# Editing a nanobody against bacterial DNA polymerase subunit beta

Target, bacterial DNA polymerase subunit beta (possibly a single domain): MSRTFRDLSEEEIKKYREALVKREKERKKAVERRFHKAWDLVRKMSKILHEKYHAKEVIVFGSMIDLSCFNEWSDIDIAIVGIPDDLYFKAVAEILSMSEDFDIDIVDVESCSESLKKVIMEKGIRI

Starting nanobody, numbered sequentially along the chain: DVQLVESGGGLVQPGGSLRLSCAASESISGLKSLAWYRQGPGEQRELVAVILGGSPPSYADSVKGRFTISRDNAKNMVYLLMSNLRPEDTAVYYCNRQRRNPWGQGTQVTVSS

In silico complex, binder last:
């Protein structure tokens, strides 16, 4: 009884631990793939914003700045400087149409709060 | 998933006003964007007005100065106040957070004399 139970219990514990490690490894790989997908998309957005809509700067901020901050629910957060007023809505509409997989937040740096502007300018990544 | 239900549409004469309402099934206070779209007969759905988290509301040129989007986080409501309505504003109006499925049934606005 104890030897059989102990042997099965030890083997069951090993199998559960191995399954947990495998699940976590697969989750981390999925998060990393999502992170790279988000960056690929943002680079396409940046090209459009610069070339078609004449943005002076496009700045990535929030959880995308570091994979360690990124998870399964992370948004795309971008800030824009210098898009002409008459093009801004069209730019927003086009960028929002580019993905259904990510929540996209777009911030006009010239009209956002001073505390948010400070975070964007200090920690953001220009692309 | 947040369900958004549109209401307040109707038949109105040119120059008239309507207020569209969008009731959310869950709190909207954490949502970064909320928008109104419209779809005329045989047309694709188009963005009309949007509230983004860090910026003032933005509007399509065709409605700027006539439409006002707002949100009431305490009531979990999004509104579209439409004034000086024109026949070309005739459409089904939809509320959505970023073109996310599923869409609501929408609310019909008809501007006709």
């Amino acid at each position: 009884m104890s030897r059989t139970f102990r042997d099965l219990s030890e083997e069951e514990i090993k199998k559960y631990r191995e399954a947990l490690v495998k699940r976590e490894k697969e989750r981390k790989k999925a998060v990393e793939r999502r992170f790279h997908k988000a960056w690929d998309l943002v680079r396409k957005m940046s090209k459009i914003l610069h070339e078609k809509y004449h943005a002076k700067e496009v700045i990535v901020f929030g959880s995308m700045i570091d994979l360690s901050c990124f998870n399964e629910w992370s948004d795309i957060d971008i800030a824009i400087v210098g898009i002409p007023d008459d093009l801004y809505f069209k730019a927003v509409a086009e960028i929002l149409s580019m993905s259904e997989d990510f929540d996209i937040d777009i911030v006009d740096v010239e009209s956002c709060s001073e505390s948010l502007k400070k975070v964007i300018m200090e920690k953001g990544i220009r692309i | 998933d947040v369900q958004l239900v549109e209401s307040g549409g109707g038949l109105v004469q040119p120059g008239g006003s309507l207020r569209l309402s969008c009731a959310a099934s869950e709190s909207i206070s954490g949502l970064k964007s909320l928008a109104w779209y419209r779809q005329g007969p045989g047309e694709q759905r188009e963005l009309v007005a949007v509230i983004l988290g860090g910026s003032p509301p933005s509007y399509a040129d065709s409605v700027k100065g006539r439409f006002t989007i707002s949100r009431d986080n305490a009531k979990n409501m999004v509104y579209l106040l439409m004034s000086n309505l024109r026949p070309e504003d005739t459409a089904v109006y939809y509320c959505n957070r970023q073109r996310r499925n599923p869409w609501g049934q929408g609310t019909q606005v008809t501007v006709s004399s």

All structures and binding outcomes here were computed, not measured.

## 1. R97->K and Q98->N

With R97->K and Q98->N in CDR3, affinity was estimated to be close to that of the starting nanobody, which remained the reference. Lysine lost arginine's salt bridge to target D103. Asparagine gave up packing on target L96 and hydrogen-bonded to the backbone of F102 instead of I104. Binder S33 picked up a bond to target I104, perhaps compensating.

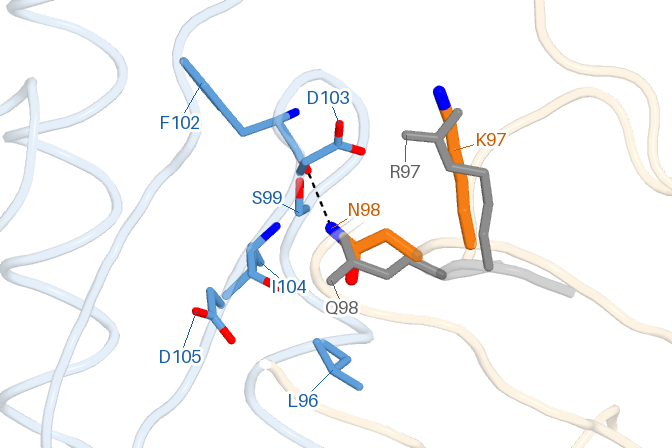
R97->K and Q98->N near target L96, F102, D103 and I104, with old side chains gray, new ones orange and target residues blue. Throughout, dashed lines are the polar contacts of just the one model drawn; only those that persist from model to model count as bonds in the text.

## 2. K32->H and Q98->F

The pair K32->H and Q98->F was predicted to be strongly affinity-reducing. In CDR1, K32 had formed salt bridges with target D75 and D77; histidine, which is mostly uncharged, lay against V107 and L116 instead. Phenylalanine found hydrophobic partners in target V92, L96 and I106 but could not replace glutamine's hydrogen bond. The whole pose shifted, and neither edit could be blamed alone.

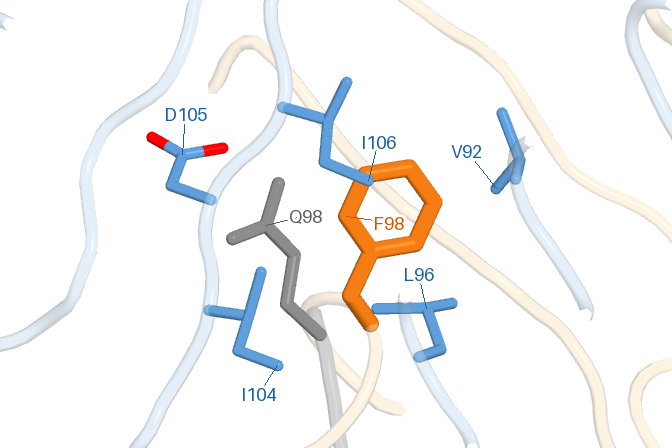
Q98->F near target V92, L96 and I106, with the old binder overlaid on the new pose.

## 3. Q98->V

Q98->V left predicted affinity about as it was. Valine retained contact with target L96 but lost D103 and I104. Binder S33 again gained a bond to the target's I104 backbone, which may explain why glutamine was dispensable.

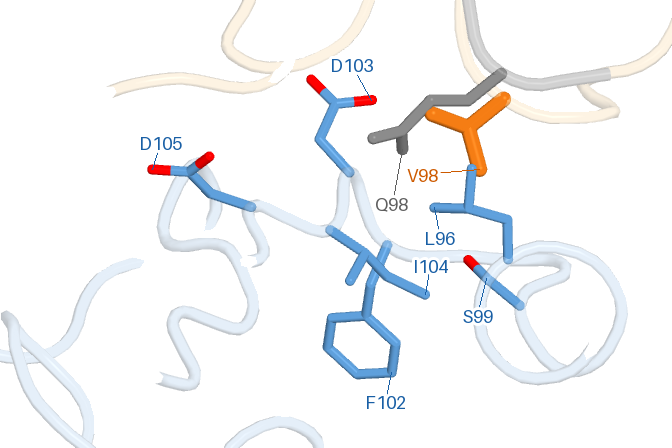
Q98->V near target L96, D103 and I104.

## 4. S33->N and R99->S

Next to the reference, the design with S33->N and R99->S was predicted to bind better. Binder S33 had only grazed target I104, whereas the longer asparagine hydrogen-bonded to its backbone. Replacing R99 removed packing and a hydrogen bond at target S97. Elsewhere, binder K32 added a salt bridge to target D105, S58 met target F89, and Q98 bonded to the backbone of target S99. These gains plausibly outweighed the losses, and both edits entered the reference.

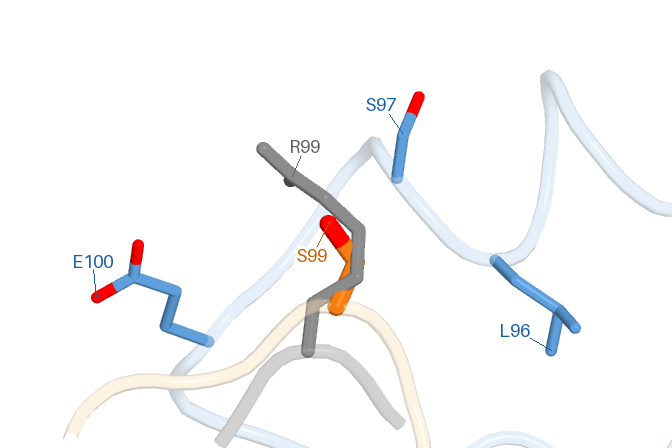
R99->S near target L96, S97 and E100.

## 5. P56->A and Y59->W

Bearing P56->A and Y59->W in CDR2, the binder was expected to bind less strongly. Alanine lost proline's faint contact with target S111, while tryptophan, like tyrosine, only brushed target F89. These small differences did not explain the decline.

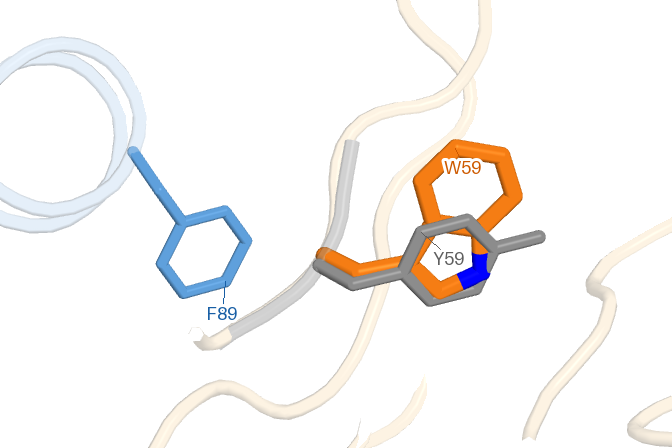
Y59->W near target F89.

## 6. G54->S

The G54->S design's affinity was estimated to be similar to the reference's. Like glycine, serine hardly reached the target around V107. Neighboring binder S55 lost its bond to the target's D108 backbone, at no evident cost.

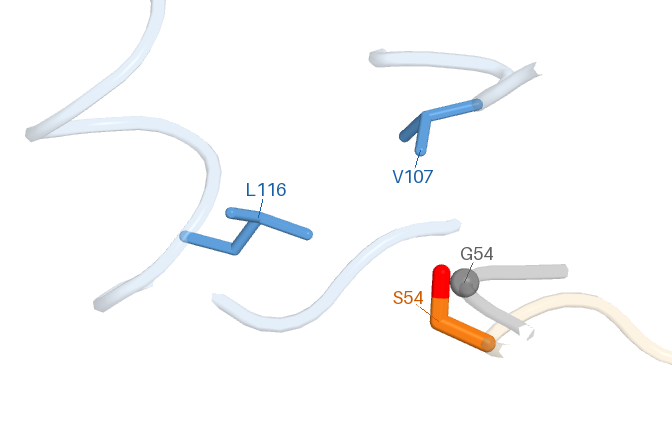
G54->S near target V107 and L116.

## 7. K32->R and S58->T

The prediction classed K32->R with S58->T as affinity-neutral. Lysine had paired with target D75, D77 and D105; arginine kept only the D77 salt bridge. Threonine's extra methyl group came with packing on target Y88 as well as F89, so a loss and a gain may have cancelled.

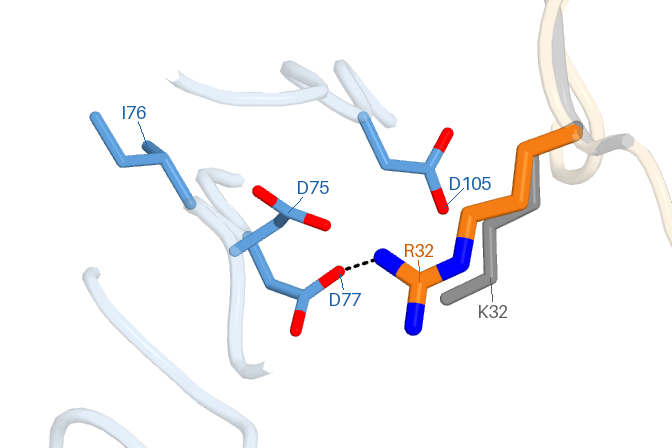
K32->R near target D75, D77 and D105.

## 8. K32->Y and S58->F

Together, K32->Y and S58->F greatly weakened predicted affinity. The binder could not be placed reliably, so its new contacts were unknown. Removing the positive charge facing the target's aspartates and adding bulk beside target F89 were both plausible causes.

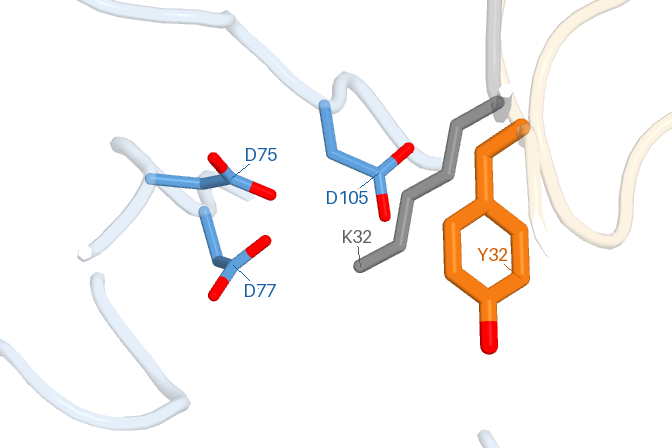
K32->Y with target D75, D77 and D105.

## 9. L52->F and S58->Y

Compared with the reference, the design with L52->F and S58->Y was modelled as binding worse. Phenylalanine extended leucine's contact with target V92 to L96, D105 and I106, and tyrosine reached target Y88 as well as F89. However, binder K32 lost its salt bridges to target D75 and D105, suggesting that the extra packing came at the expense of charge pairing.

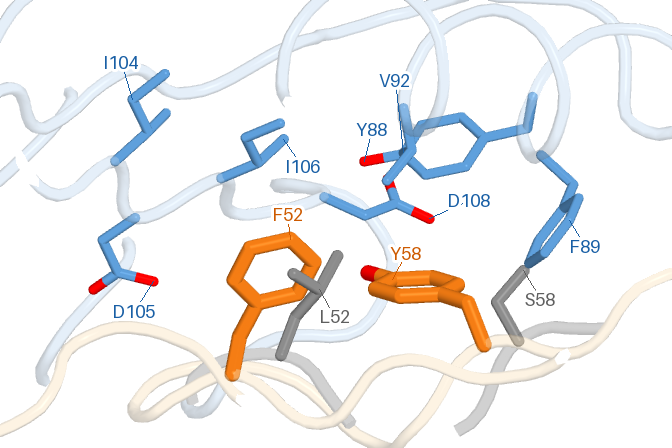
L52->F and S58->Y near target Y88, F89, V92 and I106.

## 10. S58->A

With S58->A, the binder was predicted to bind more strongly. Alanine rested against target F89 just as serine had, and binder P56 regained packing on target S111. A methyl group probably suited the aromatic ring better than a hydroxyl, which is costly to bury without a partner. This design became the reference.

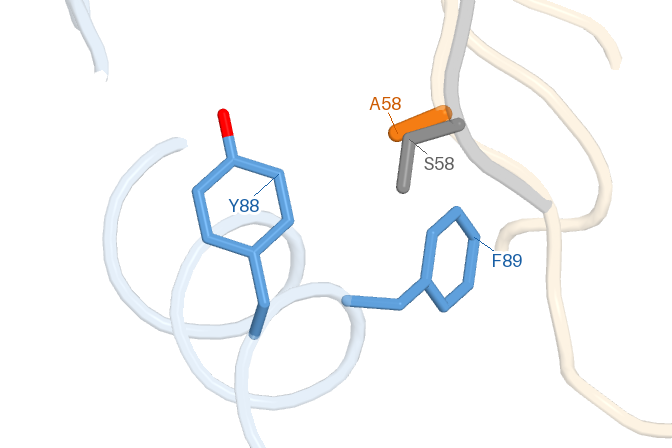
S58->A near target Y88 and F89.

## 11. L52->G

The L52->G design's affinity was estimated to be far below the reference's. Leucine had sat against target V92, while glycine made no lasting contact. Removing the side chain likely left a gap over the hydrophobic surface and may also have loosened CDR2.

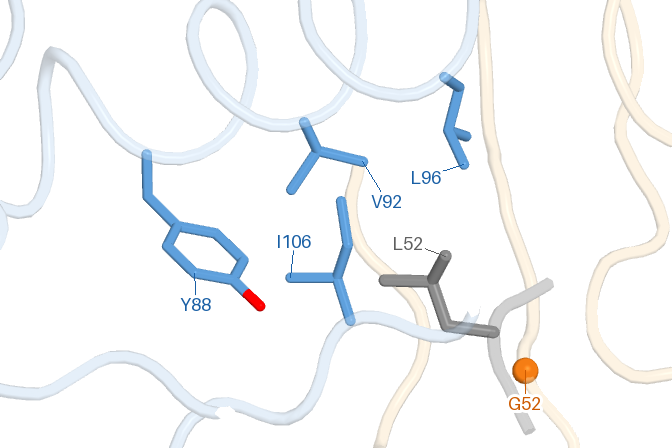
L52->G near target Y88, V92, L96 and I106.

## 12. L52->I and R97->Y

The combination of L52->I and R97->Y was computed to be sharply affinity-reducing. Isoleucine kept target V92 and added Y88 and I106. Tyrosine, however, lost the salt bridge to target D103 and found no stable partner, while binder Q98 lost its hold on target L96, S99 and F102. Disruption of CDR3 was a likely cause, although isoleucine was never tested alone.

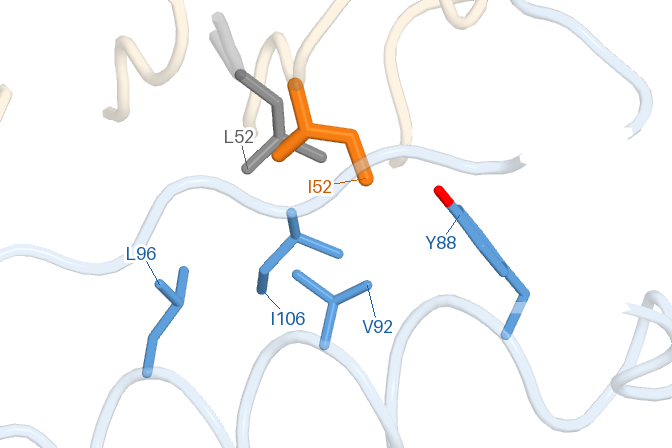
L52->I near target Y88, V92 and I106.

## 13. V50->L and L52->W

V50->L with L52->W lowered predicted affinity by a wide margin. L50 pressed against target V92 and L96, which valine had only skimmed. Tryptophan traded target V92 for Y88 and a bond to the I106 backbone. Binder S55 and P56 lost their contacts with target D108 and S111, as though the added bulk had displaced the loop.

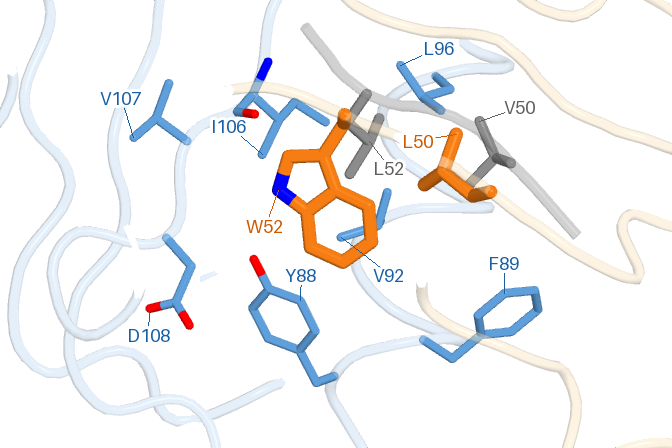
V50->L and L52->W near target Y88, V92, L96 and I106.

## 14. Y59->F

The Y59->F design was predicted to bind about as well as the reference. Either ring made only glancing contact with target F89, so the tyrosine hydroxyl appeared to contribute little.

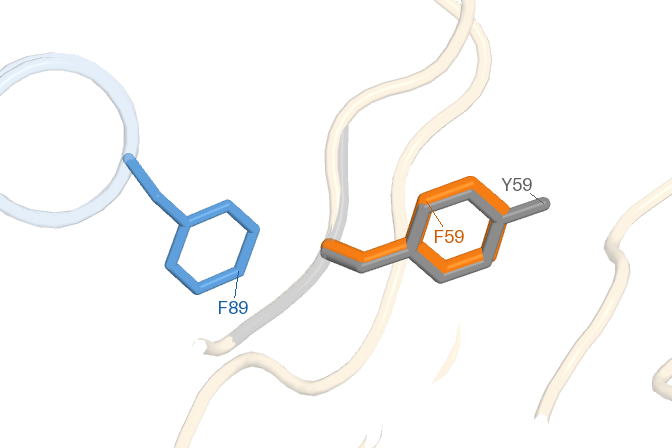
Y59->F near target F89.

## 15. S55->R and Y59->H

Carrying S55->R and Y59->H, the binder was expected to bind less tightly. Arginine exchanged serine's bond to the target's D108 backbone for one to I106, plus a salt bridge with D105. Meanwhile, binder K32 lost its bridges to target D77 and D105, so the two positive side chains may have competed. Histidine remained at the margin of target F89, but its share of the effect was not isolated.

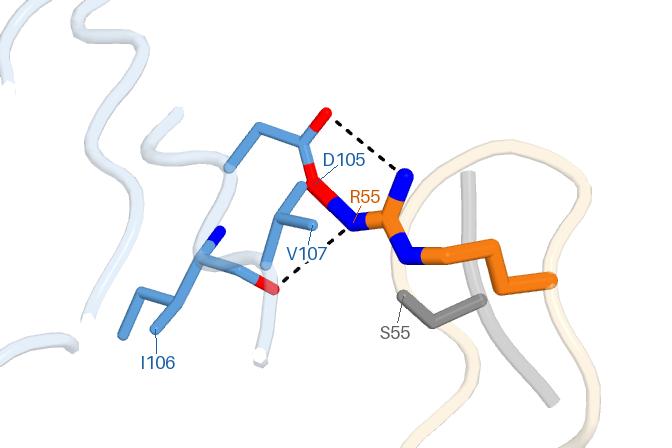
S55->R near target D105, I106 and V107, with the old binder overlaid on the new pose.

## 16. R97->E and Q98->F

With R97->E and Q98->F, affinity was estimated to be much lower than the reference's. Glutamate replaced the salt bridge to target D103 with a close approach of like charges. Phenylalanine kept target L96 but lost glutamine's bonds to the backbone of target S99, F102 and I104. Repulsion and lost hydrogen bonding could both have contributed.

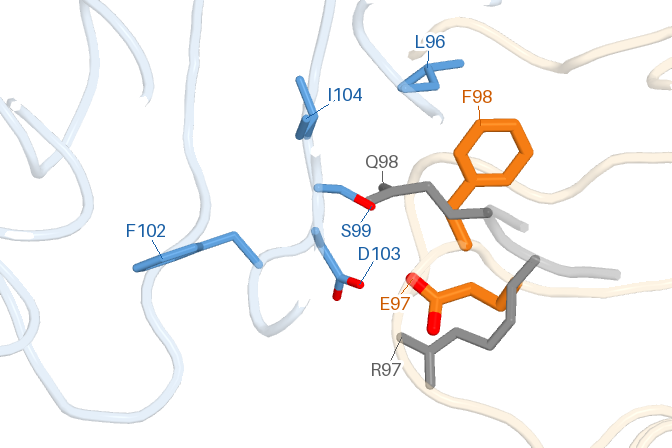
R97->E and Q98->F near target L96, D103 and I104.

## 17. S55->T and Q98->S

The pair S55->T and Q98->S was predicted to be affinity-neutral. Threonine preserved a hydroxyl and the bond to the target's D108 backbone. Serine lost glutamine's packing but still hydrogen-bonded to target S99 and I104, and binder G53 gained a backbone bond to target D105, possibly balancing the loss.

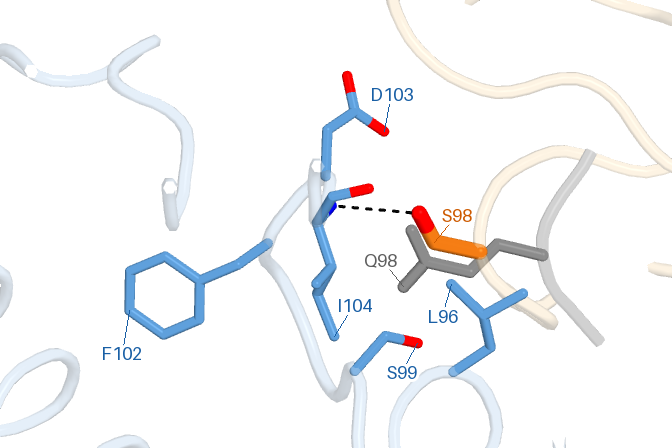
Q98->S near target L96, S99 and I104.

## 18. G53->S and G54->R

G53->S together with G54->R improved predicted affinity. Serine, like glycine, scarcely reached target D105. Arginine turned weak contacts into packing on target F61 and L116 and salt bridges with D77 and D105. Binder K32 gave up target D77, and L52 eased off target V92. An aliphatic stem with a charged tip suited this mixed surface, making R54 the likelier contributor, though it was not tested alone. Both edits joined the reference.

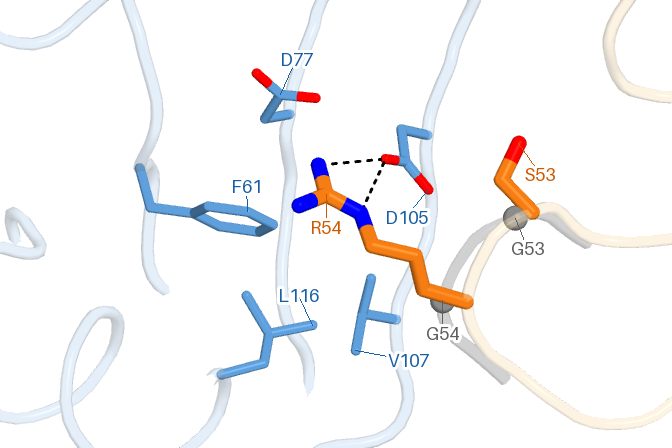
G53->S and G54->R near target F61, D77, D105 and L116.

## 19. R54->T and R100->Y

Next to the reference, the design with R54->T and R100->Y was predicted to bind worse. Threonine kept target L116 but lost F61 and both salt bridges, although binder K32 recovered target D77. Tyrosine spread across target E100 through D103, replacing the D103 salt bridge with a hydrogen bond. Broader packing apparently did not repay the loss of two positive charges facing an acidic surface.

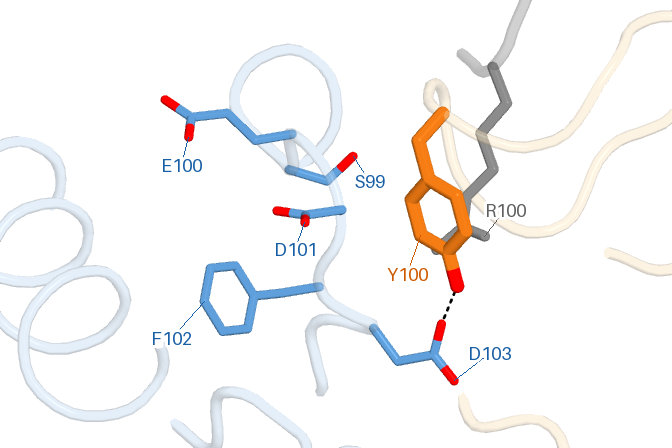
R100->Y near target E100, D101, F102 and D103.

## The resulting design and the target's preferences

The best was design 18, carrying S33->N, G53->S, G54->R, S58->A and R99->S. It was predicted to bind far better than the starting nanobody, with a confidently modelled interface.

Final sequence: DVQLVESGGGLVQPGGSLRLSCAASESISGLKNLAWYRQGPGEQRELVAVILSRSPPAYADSVKGRFTISRDNAKNMVYLLMSNLRPEDTAVYYCNRQSRNPWGQGTQVTVSS

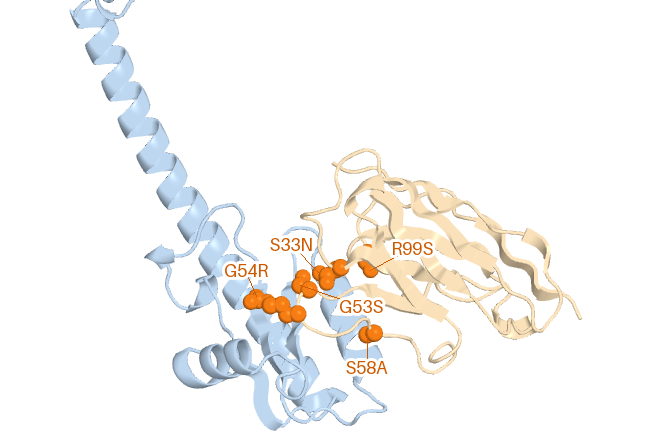
The final complex, with the target pale blue, the binder pale orange and side chains that differ from the start as orange spheres.

The predictions favored well-placed positive charges against the target's aspartates: binder K32 at D75, R54 at D77 and D105, and R97 and R100 at D103. They also favored hydrogen bonds to the target's backbone around I104, supplied by binder N33 and Q98, although position 98 tolerated smaller side chains. Binder N101 added bonds to target E100.

Along the target's hydrophobic helix, modest nonpolar side chains fared best, with binder L47, A58 and A60 around target F89. Leucine remained the preferred residue at binder position 52, even though its packing on target V92 had faded in the final model.

The predictions argued against glycine at binder position 52. On the less direct evidence of paired edits, they also disfavored aromatic residues at 32, 52, 58, 97 and 98, a negative charge at 97, arginine at 55, and removing the charges at 54 and 100 together.